A glutamate set in a short helix, between a proline and a second glutamate, is the landmark of the site considered here on a cupin domain protein from Eubacteriales. The binder is a nanobody, numbered sequentially rather than by an antibody scheme. Structures and binding effects alike come from evaluating computer-generated interfaces, not from measurement.

Target sequence: MYRRQEDIRVRNVEHLKDGDGTLTFYDWLLPEEAPGHGKVFSKLVIPKGCSIGYHEHDGEFETYYVLSGEALVNDNGKELILHPGDMHMCQSGAGHGVRNEKEEDLVMMIMILHELSEQDKGSNQE

Starting nanobody: QVQLQESGGGLVQAGGSLRLSCAASGSTSGIEYMGWYRQAPGKQREFVAISGSTRNVPAGSVKGRFTISRDNAKNTVYLQMNSLEPEDTAVYYCNVFIIYPDYWGQGTQVTVSA

Computed backbone of the complex, before any changes:
């Protein structure tokens, strides 16, 4: 399968994870196109002063790959600056957030994938 | 927050049918997909079917026997299970995704006797 740019689903999301501003998602895959493997497969545009608020992942992990601009990442309480070609991954059980403090748009490819976690290997035994 | 209510499980003979339902209530705007997973004793939880924005997809192991459908007016997903086999015995979980977090039902038992 393939998808042309004009057929990509576009979503505007305000205050994601209590972050600032409006972010634009370009979903190059939908969850039903990778069924059971993950839930977010997108190009993400973060304008000046916008952010994804700090949040945690459980049973999943999230990757960022910077295409253009500059990312100020809070990686489990440690600040990092990422440039085009750099990557970041937030593991299950950790937290992260990201902010664009520059004039240029921050553009990243992002994925949230399901982990073969202790929950996936064991019973859900509450 | 979203509440999920599952129903339709039970005991059935091999070759029989069951229809599972899961109704979502509460803050249901923005649901991305609804789906079903199952977990047999001593096994990992496995994907059964997903009803997404563009299409419905069953897992390969149940394709042709199980059909997922959704009633958007009721925010309810259904799993029609036909030609049931003892290997289908499991707890079946409803799953609903709104950007964050995922929501899971408590599960409904399906038992298929020989």
């Amino acid at each position: 399968m393939y998808r042309r740019q004009e057929d990509i689903r576009v979503r505007n999301v305000e205050h994601l994870k209590d972050g600032d501003g409006t972010l634009t998602f370009y979903d190059w895959l939908l969850p039903e196109e990778a069924p059971g493997h993950g839930k977010v497969f997108s190009k993400l545009v973060i304008p000046k002063g916008c952010s994804i608020g700090y949040h945690e992942h459980d049973g999943e992990f999230e990757t960022y790959y910077v295409l253009s601009g500059e990312a100020l990442v809070n990686d489990n309480g440690k600040e990092l600056i990422l440039h085009p070609g750099d990557m970041h991954m937030c593991q299950s059980g950790a937290g992260h957030g990201v902010r664009n403090e520059k004039e240029e748009d921050l553009v990243m490819m992002i994925m949230i994938l399901h982990e073969l976690s202790e929950q996936d290997k064991g019973s859900n035994q509450e | 927050q979203v509440q999920l209510q599952e129903s339709g499980g039970g005991l059935v003979q091999a070759g029989g049918s069951l229809r599972l339902s899961c109704a979502a209530s509460g803050s249901t705007s923005g649901i991305e997909y609804m789906g079903w997973y199952r977990q047999a004793p001593g096994k990992q939880r496995e994907f059964v079917a997903i009803s997404g924005s563009t299409r419905n997809v069953p897992a390969g192991s149940v394709k042709g026997r199980f059909t997922i459908s959704r009633d958007n007016a009721k925010n309810t997903v259904y799993l029609q299970m036909n030609s049931l086999e003892p290997e289908d015995t499991a707890v079946y979980y409803c799953n609903v995704f709104i950007i964050y977090p995922d929501y899971w039902g408590q599960g409904t038992q399906v038992t298929v006797s020989a």

Each mutant is built on, and compared with, the working design, meaning the best one so far. At first this is the starting nanobody, which the modelling cannot place on the target with confidence.

The predicted annotation for G52L/F97P/Y100F is affinity-reducing. The mutations fall in CDR2 and CDR3, but neither parent nor mutant has a reliable pose, so contacts cannot explain the loss.

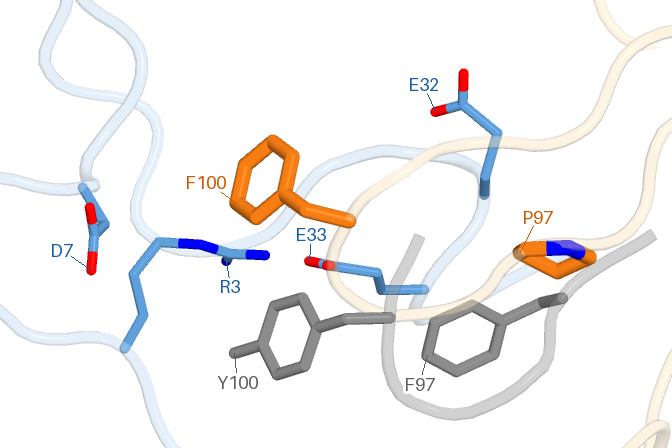
Y100F and F97P near target Arg3, Asp7, Glu32 and Glu33, with the old binder laid onto the new pose; in all close-ups, old side chains are gray, new ones orange and target residues blue. Throughout, dashed lines are the polar contacts of just the one model drawn; a bond that most other predictions lack is treated as absent in the text.

I50L is likely about neutral for binding, relative to the working design. This CDR2 swap keeps size and hydrophobicity, and the placement stays uncertain.

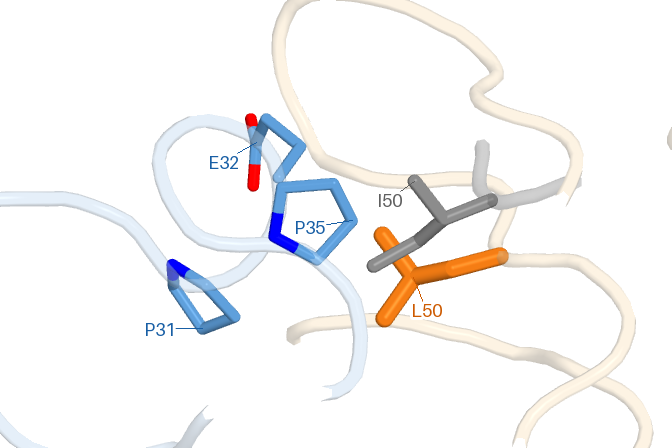
I50L with target Pro31, Glu32 and Pro35.

Introduce D102T and the prediction is a decline in binding. CDR3 loses a negative charge, though without a trustworthy pose no partner can be assigned to it.

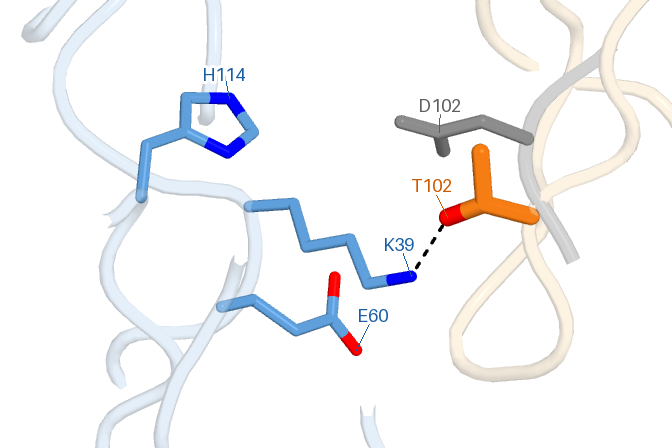
D102T with target Lys39, Glu60 and His114.

F97M/I99S/P101D greatly improves predicted affinity and becomes the working design. A defined pose appears, in which CDR3 Met97 rests against target Lys39, Asp101 forms a salt bridge with target Lys17, and Ser99 has no persistent contact. The charge pair and the release of proline's backbone constraint could both help, but the three mutations are not tested separately.

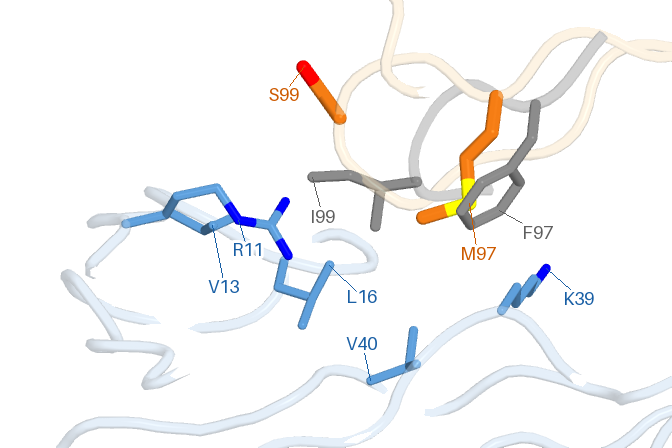
I99S and F97M with target Arg11, Val13, Leu16, Lys39 and Val40.

I50F is annotated as strongly affinity-reducing in the model. Binder Ile50 lies against Pro31 and Glu32 of the target helix, whereas phenylalanine touches Glu32 and Pro35 and gives up Pro31. The ring may be too bulky to sit where isoleucine does.

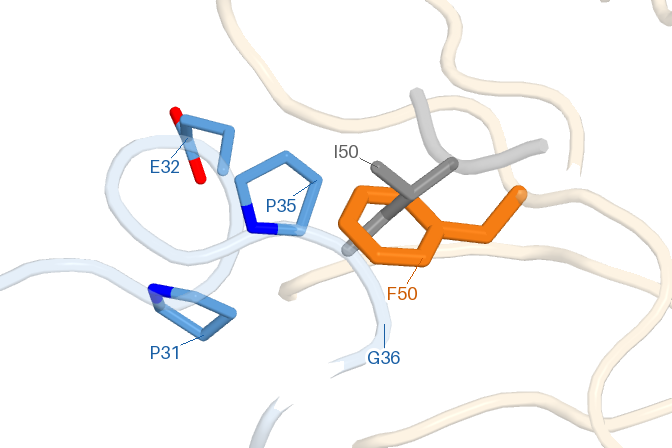
I50F with target Pro31, Glu32, Pro35 and Gly36.

R55K is likely beneficial for binding, and it joins the working design. In CDR2, Arg55 touches target Glu32 and hydrogen-bonds to its backbone. Lysine drops that bond but lies against both Glu32 and Glu33, while binder Ser53 gains a hydrogen bond to target Arg9. The slimmer cation may let the loop settle better on this acidic helix.

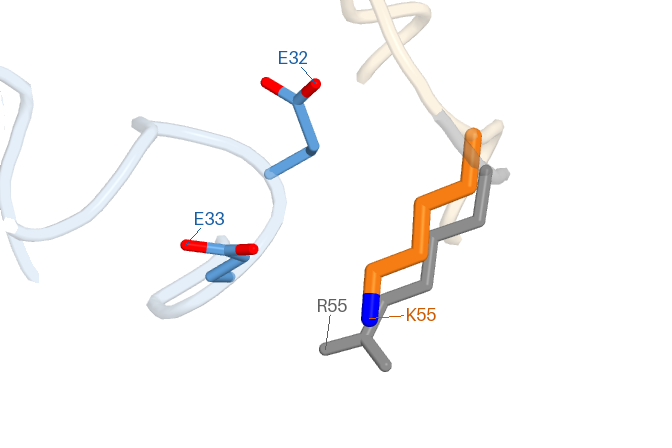
R55K with target Glu32 and Glu33.

Introduce T54N and modelled binding declines. CDR2 Thr54 hydrogen-bonds to target Glu32 through both backbone and side chain, and asparagine keeps only the backbone bond. The link from binder Ser53 to target Arg9 also goes. Threonine's short reach seems to put its hydroxyl where the glutamate can use it.

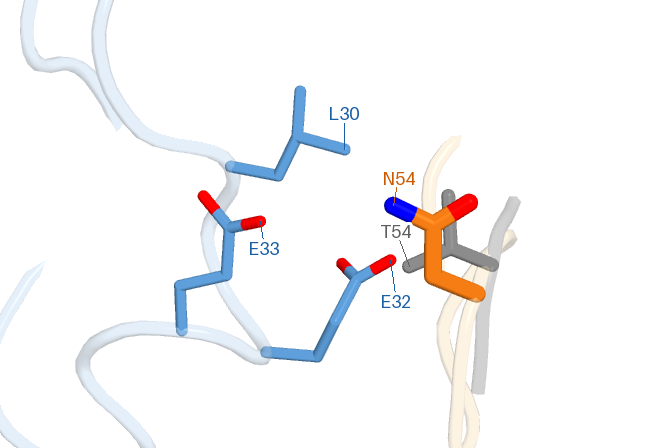
T54N with target Leu30, Glu32 and Glu33.

Note that I50W sharply weakens predicted affinity. Tryptophan keeps target Pro31 and reaches Pro35 and His114, but leaves Glu32. Binder Tyr33, Ser53 and Lys55 also lose their contacts with target Lys39, Arg9 and Glu33, respectively. As with phenylalanine, a large ring appears to disturb the fit.

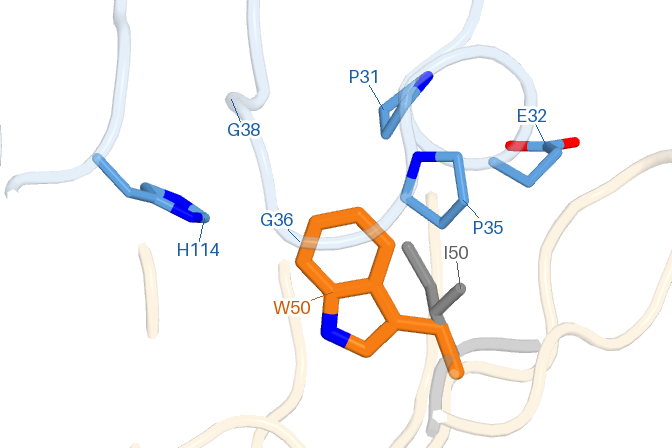
I50W with target Pro31, Glu32, Pro35, Gly36 and His114.

The computed annotation for E32L/S99I is affinity-enhancing, and both mutations are carried forward. The binder's own Glu32, in CDR1, forms salt bridges with target Arg9 and Arg11; leucine simply packs against Arg11. Ser99 only grazes target Val13 and Leu16, while the restored isoleucine rests on Val13 and makes a backbone hydrogen bond to Arg11.

Next door, binder Tyr100 leaves target Arg11, meets Ile112, and hydrogen-bonds to Glu62 and, through its backbone, to Lys39. Better seating of CDR3 plausibly outweighs the lost salt bridges, though neither mutation can be credited alone.

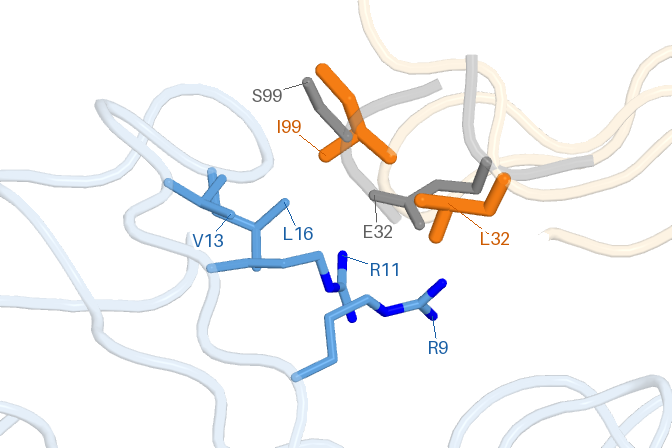
E32L and S99I with target Arg9, Arg11, Val13 and Leu16.

S53R is likely detrimental to binding. Serine's hydroxyl hydrogen-bonds to target Arg9 and Glu32. Arginine retains only the backbone bond to Glu32 and presses its positive charge close to Arg9, so repulsion probably adds to the loss.

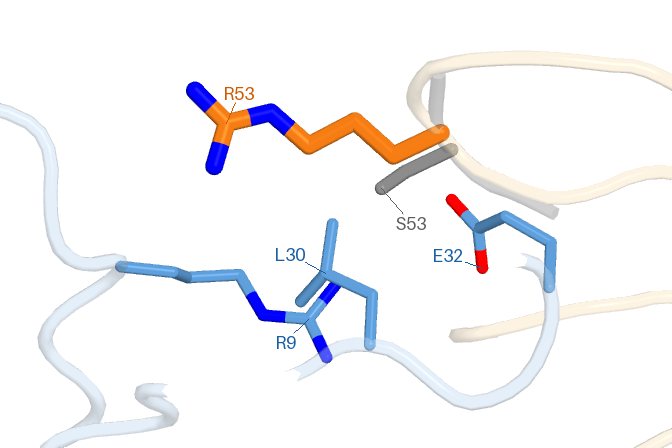
S53R with target Arg9, Leu30 and Glu32.

Introduce S53D/M97N and little shift in binding is predicted, so the working design stands. Asp53 forms a salt bridge with target Arg9 and keeps the backbone bond to Glu32, but not the side-chain one. Asn97 only brushes target Lys39, where methionine packs, and binder Tyr100 gains contact with Glu62. Gains and losses may cancel.

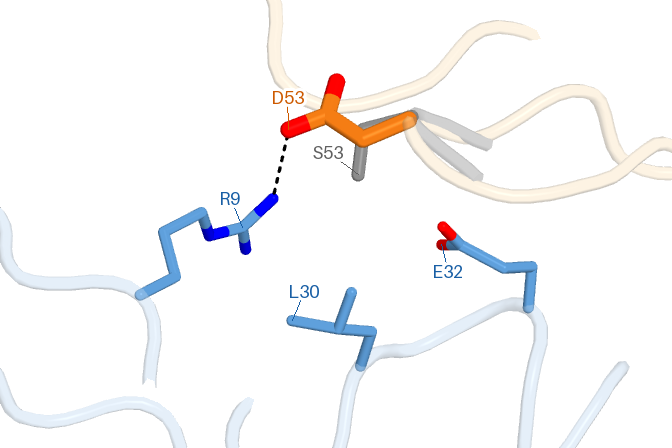
S53D with target Arg9, Leu30 and Glu32.

I50A greatly weakens expected affinity. In the current pose, isoleucine covers target Pro31, Glu32 and Pro35, and alanine holds none of them. Binder Tyr33 moves from target Lys39 to Glu32, Tyr37 replaces Phe47 against target Gly36, and Gln44 loses target Ser117. With the aromatic mutants, this suggests that position 50 needs a medium-sized hydrophobic side chain.

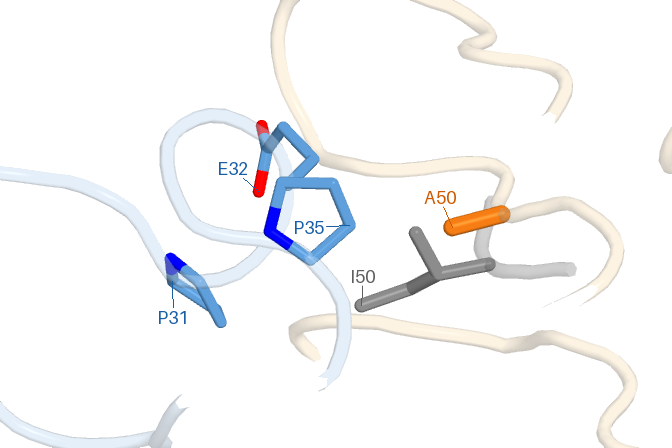
I50A with target Pro31, Glu32 and Pro35.

The prediction marks G52F/Y100I as strongly affinity-reducing. Before the change, Gly52 just skims target Glu32, and Tyr100 nestles among target Leu16, Lys17, Phe25, Val40, His55 and Ile112, with hydrogen bonds to Lys39 and Glu62. The mutant has no dependable pose. Crowding in CDR2, loss of the tyrosine, or both could be responsible.

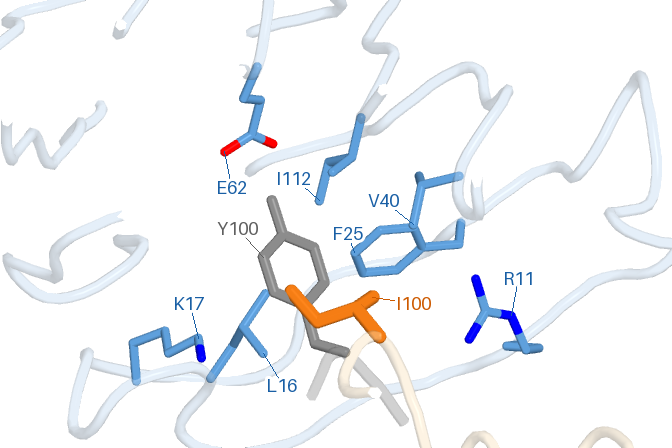
Y100I with target Arg11, Leu16, Lys17, Phe25, Val40, Glu62 and Ile112.

S53T is likely close to neutral for binding and is not adopted. Threonine reproduces serine's hydrogen bonds to target Arg9 and Glu32, which suggests that the hydroxyl does the work and the extra methyl is tolerated.

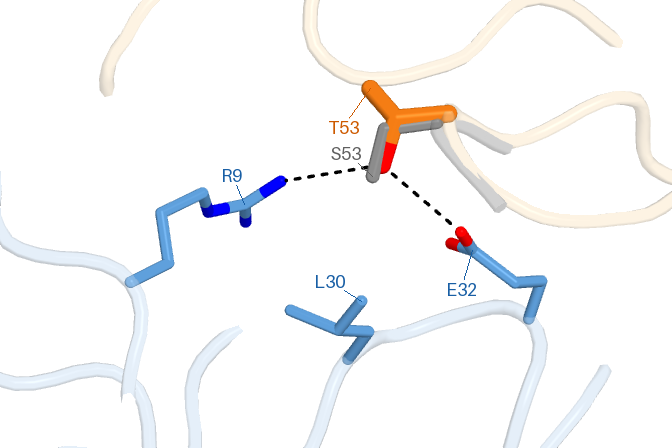
S53T with target Arg9, Leu30 and Glu32.

Introduce G52S and the model gives a steep decline in binding. Unlike glycine, serine packs against target Glu32 and hydrogen-bonds to it. However, binder Ser53 loses both its bonds to that glutamate, and Thr54 loses its backbone bond. Glycine probably supplies the room or backbone shape that lets CDR2 wrap around it.

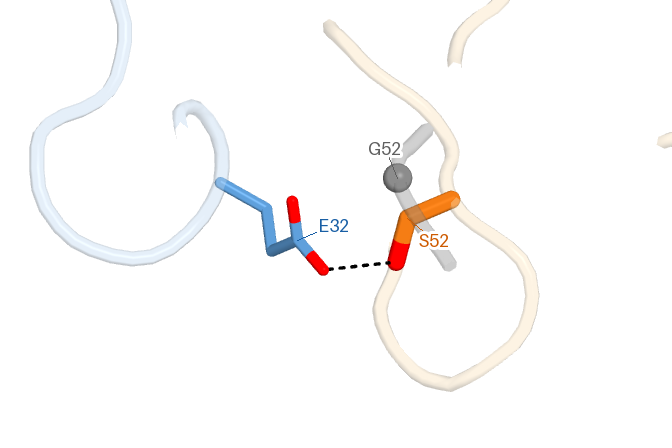
G52S with target Glu32.

Note that M97F improves predicted affinity; it enters the working design. Methionine contacts only target Lys39, whereas the restored phenylalanine also reaches Val40. The broader nonpolar contact seems to outweigh the loss of binder Tyr100's backbone bond to Lys39.

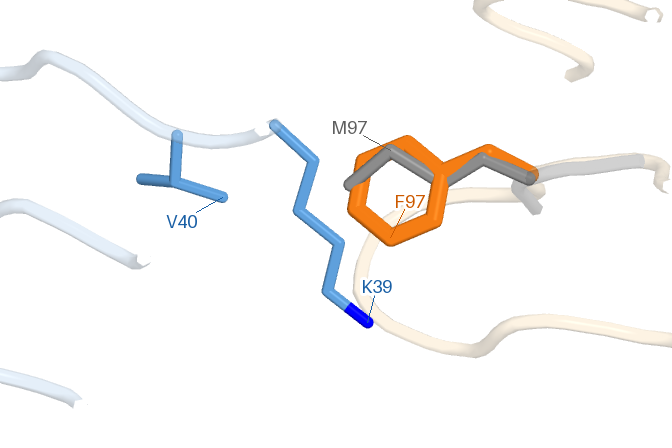
M97F with target Lys39 and Val40.

The modelled annotation for F97W is affinity-reducing. Tryptophan stays against target Lys39 but loses Val40, perhaps because its larger ring cannot fit as closely.

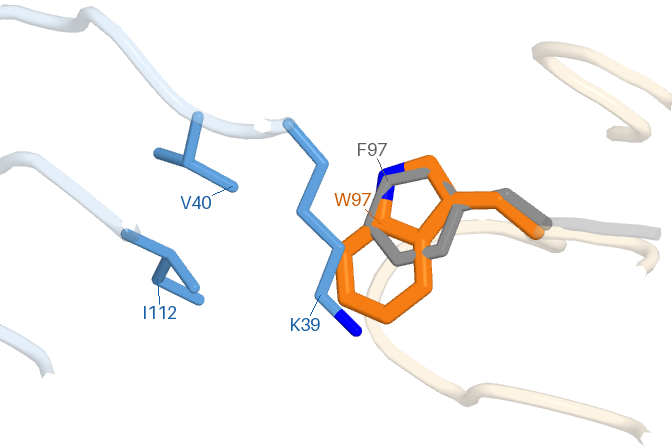
F97W with target Lys39, Val40 and Ile112.

The best design overall is the M97F mutant, which has a confident pose and is predicted to bind far better than the start. With Phe97 and Ile99 both restored, its net mutations are E32L/R55K/P101D.

Final nanobody: QVQLQESGGGLVQAGGSLRLSCAASGSTSGILYMGWYRQAPGKQREFVAISGSTKNVPAGSVKGRFTISRDNAKNTVYLQMNSLEPEDTAVYYCNVFIIYDDYWGQGTQVTVSA

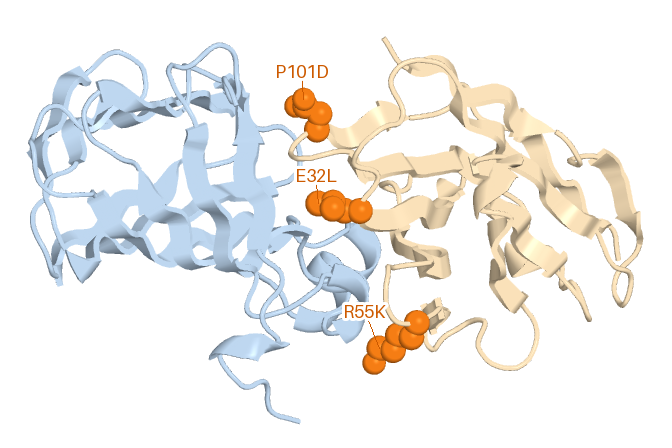
The final complex, with the target pale blue, the binder pale orange and side chains that differ from the start as orange spheres.

On the target's short helix, the predictions favor a CDR2 that closes around Glu32. That means isoleucine at 50 against target Pro31 and Glu32, glycine at 52, serine or threonine at 53, threonine at 54, and lysine at 55 across target Glu32 and Glu33. Binder Phe47 and Val57 cover nearby target Pro35.

From CDR3, they favor nonpolar packing flanked by acids. Phe97 lies on target Lys39 and Val40, and Ile99 on Val13. Tyr100 sits among target Leu16, Phe25, Val40 and Ile112 and hydrogen-bonds to Glu62. Asp101 and Asp102 pair with target Lys17 and Lys39, although Asp102 is also near the like charge of Glu60. In CDR1, Leu32 rests on target Arg11. The support for Leu32, Ile99, Tyr100 and Asp101 comes from contacts and combined mutations rather than single ones.

The predictions disfavor aromatics or alanine at binder position 50, even a small side chain at 52, arginine at 53 beside target Arg9, asparagine at 54 and tryptophan at 97. They also argue against adding a contact that displaces the CDR2 hydrogen bonds to target Glu32.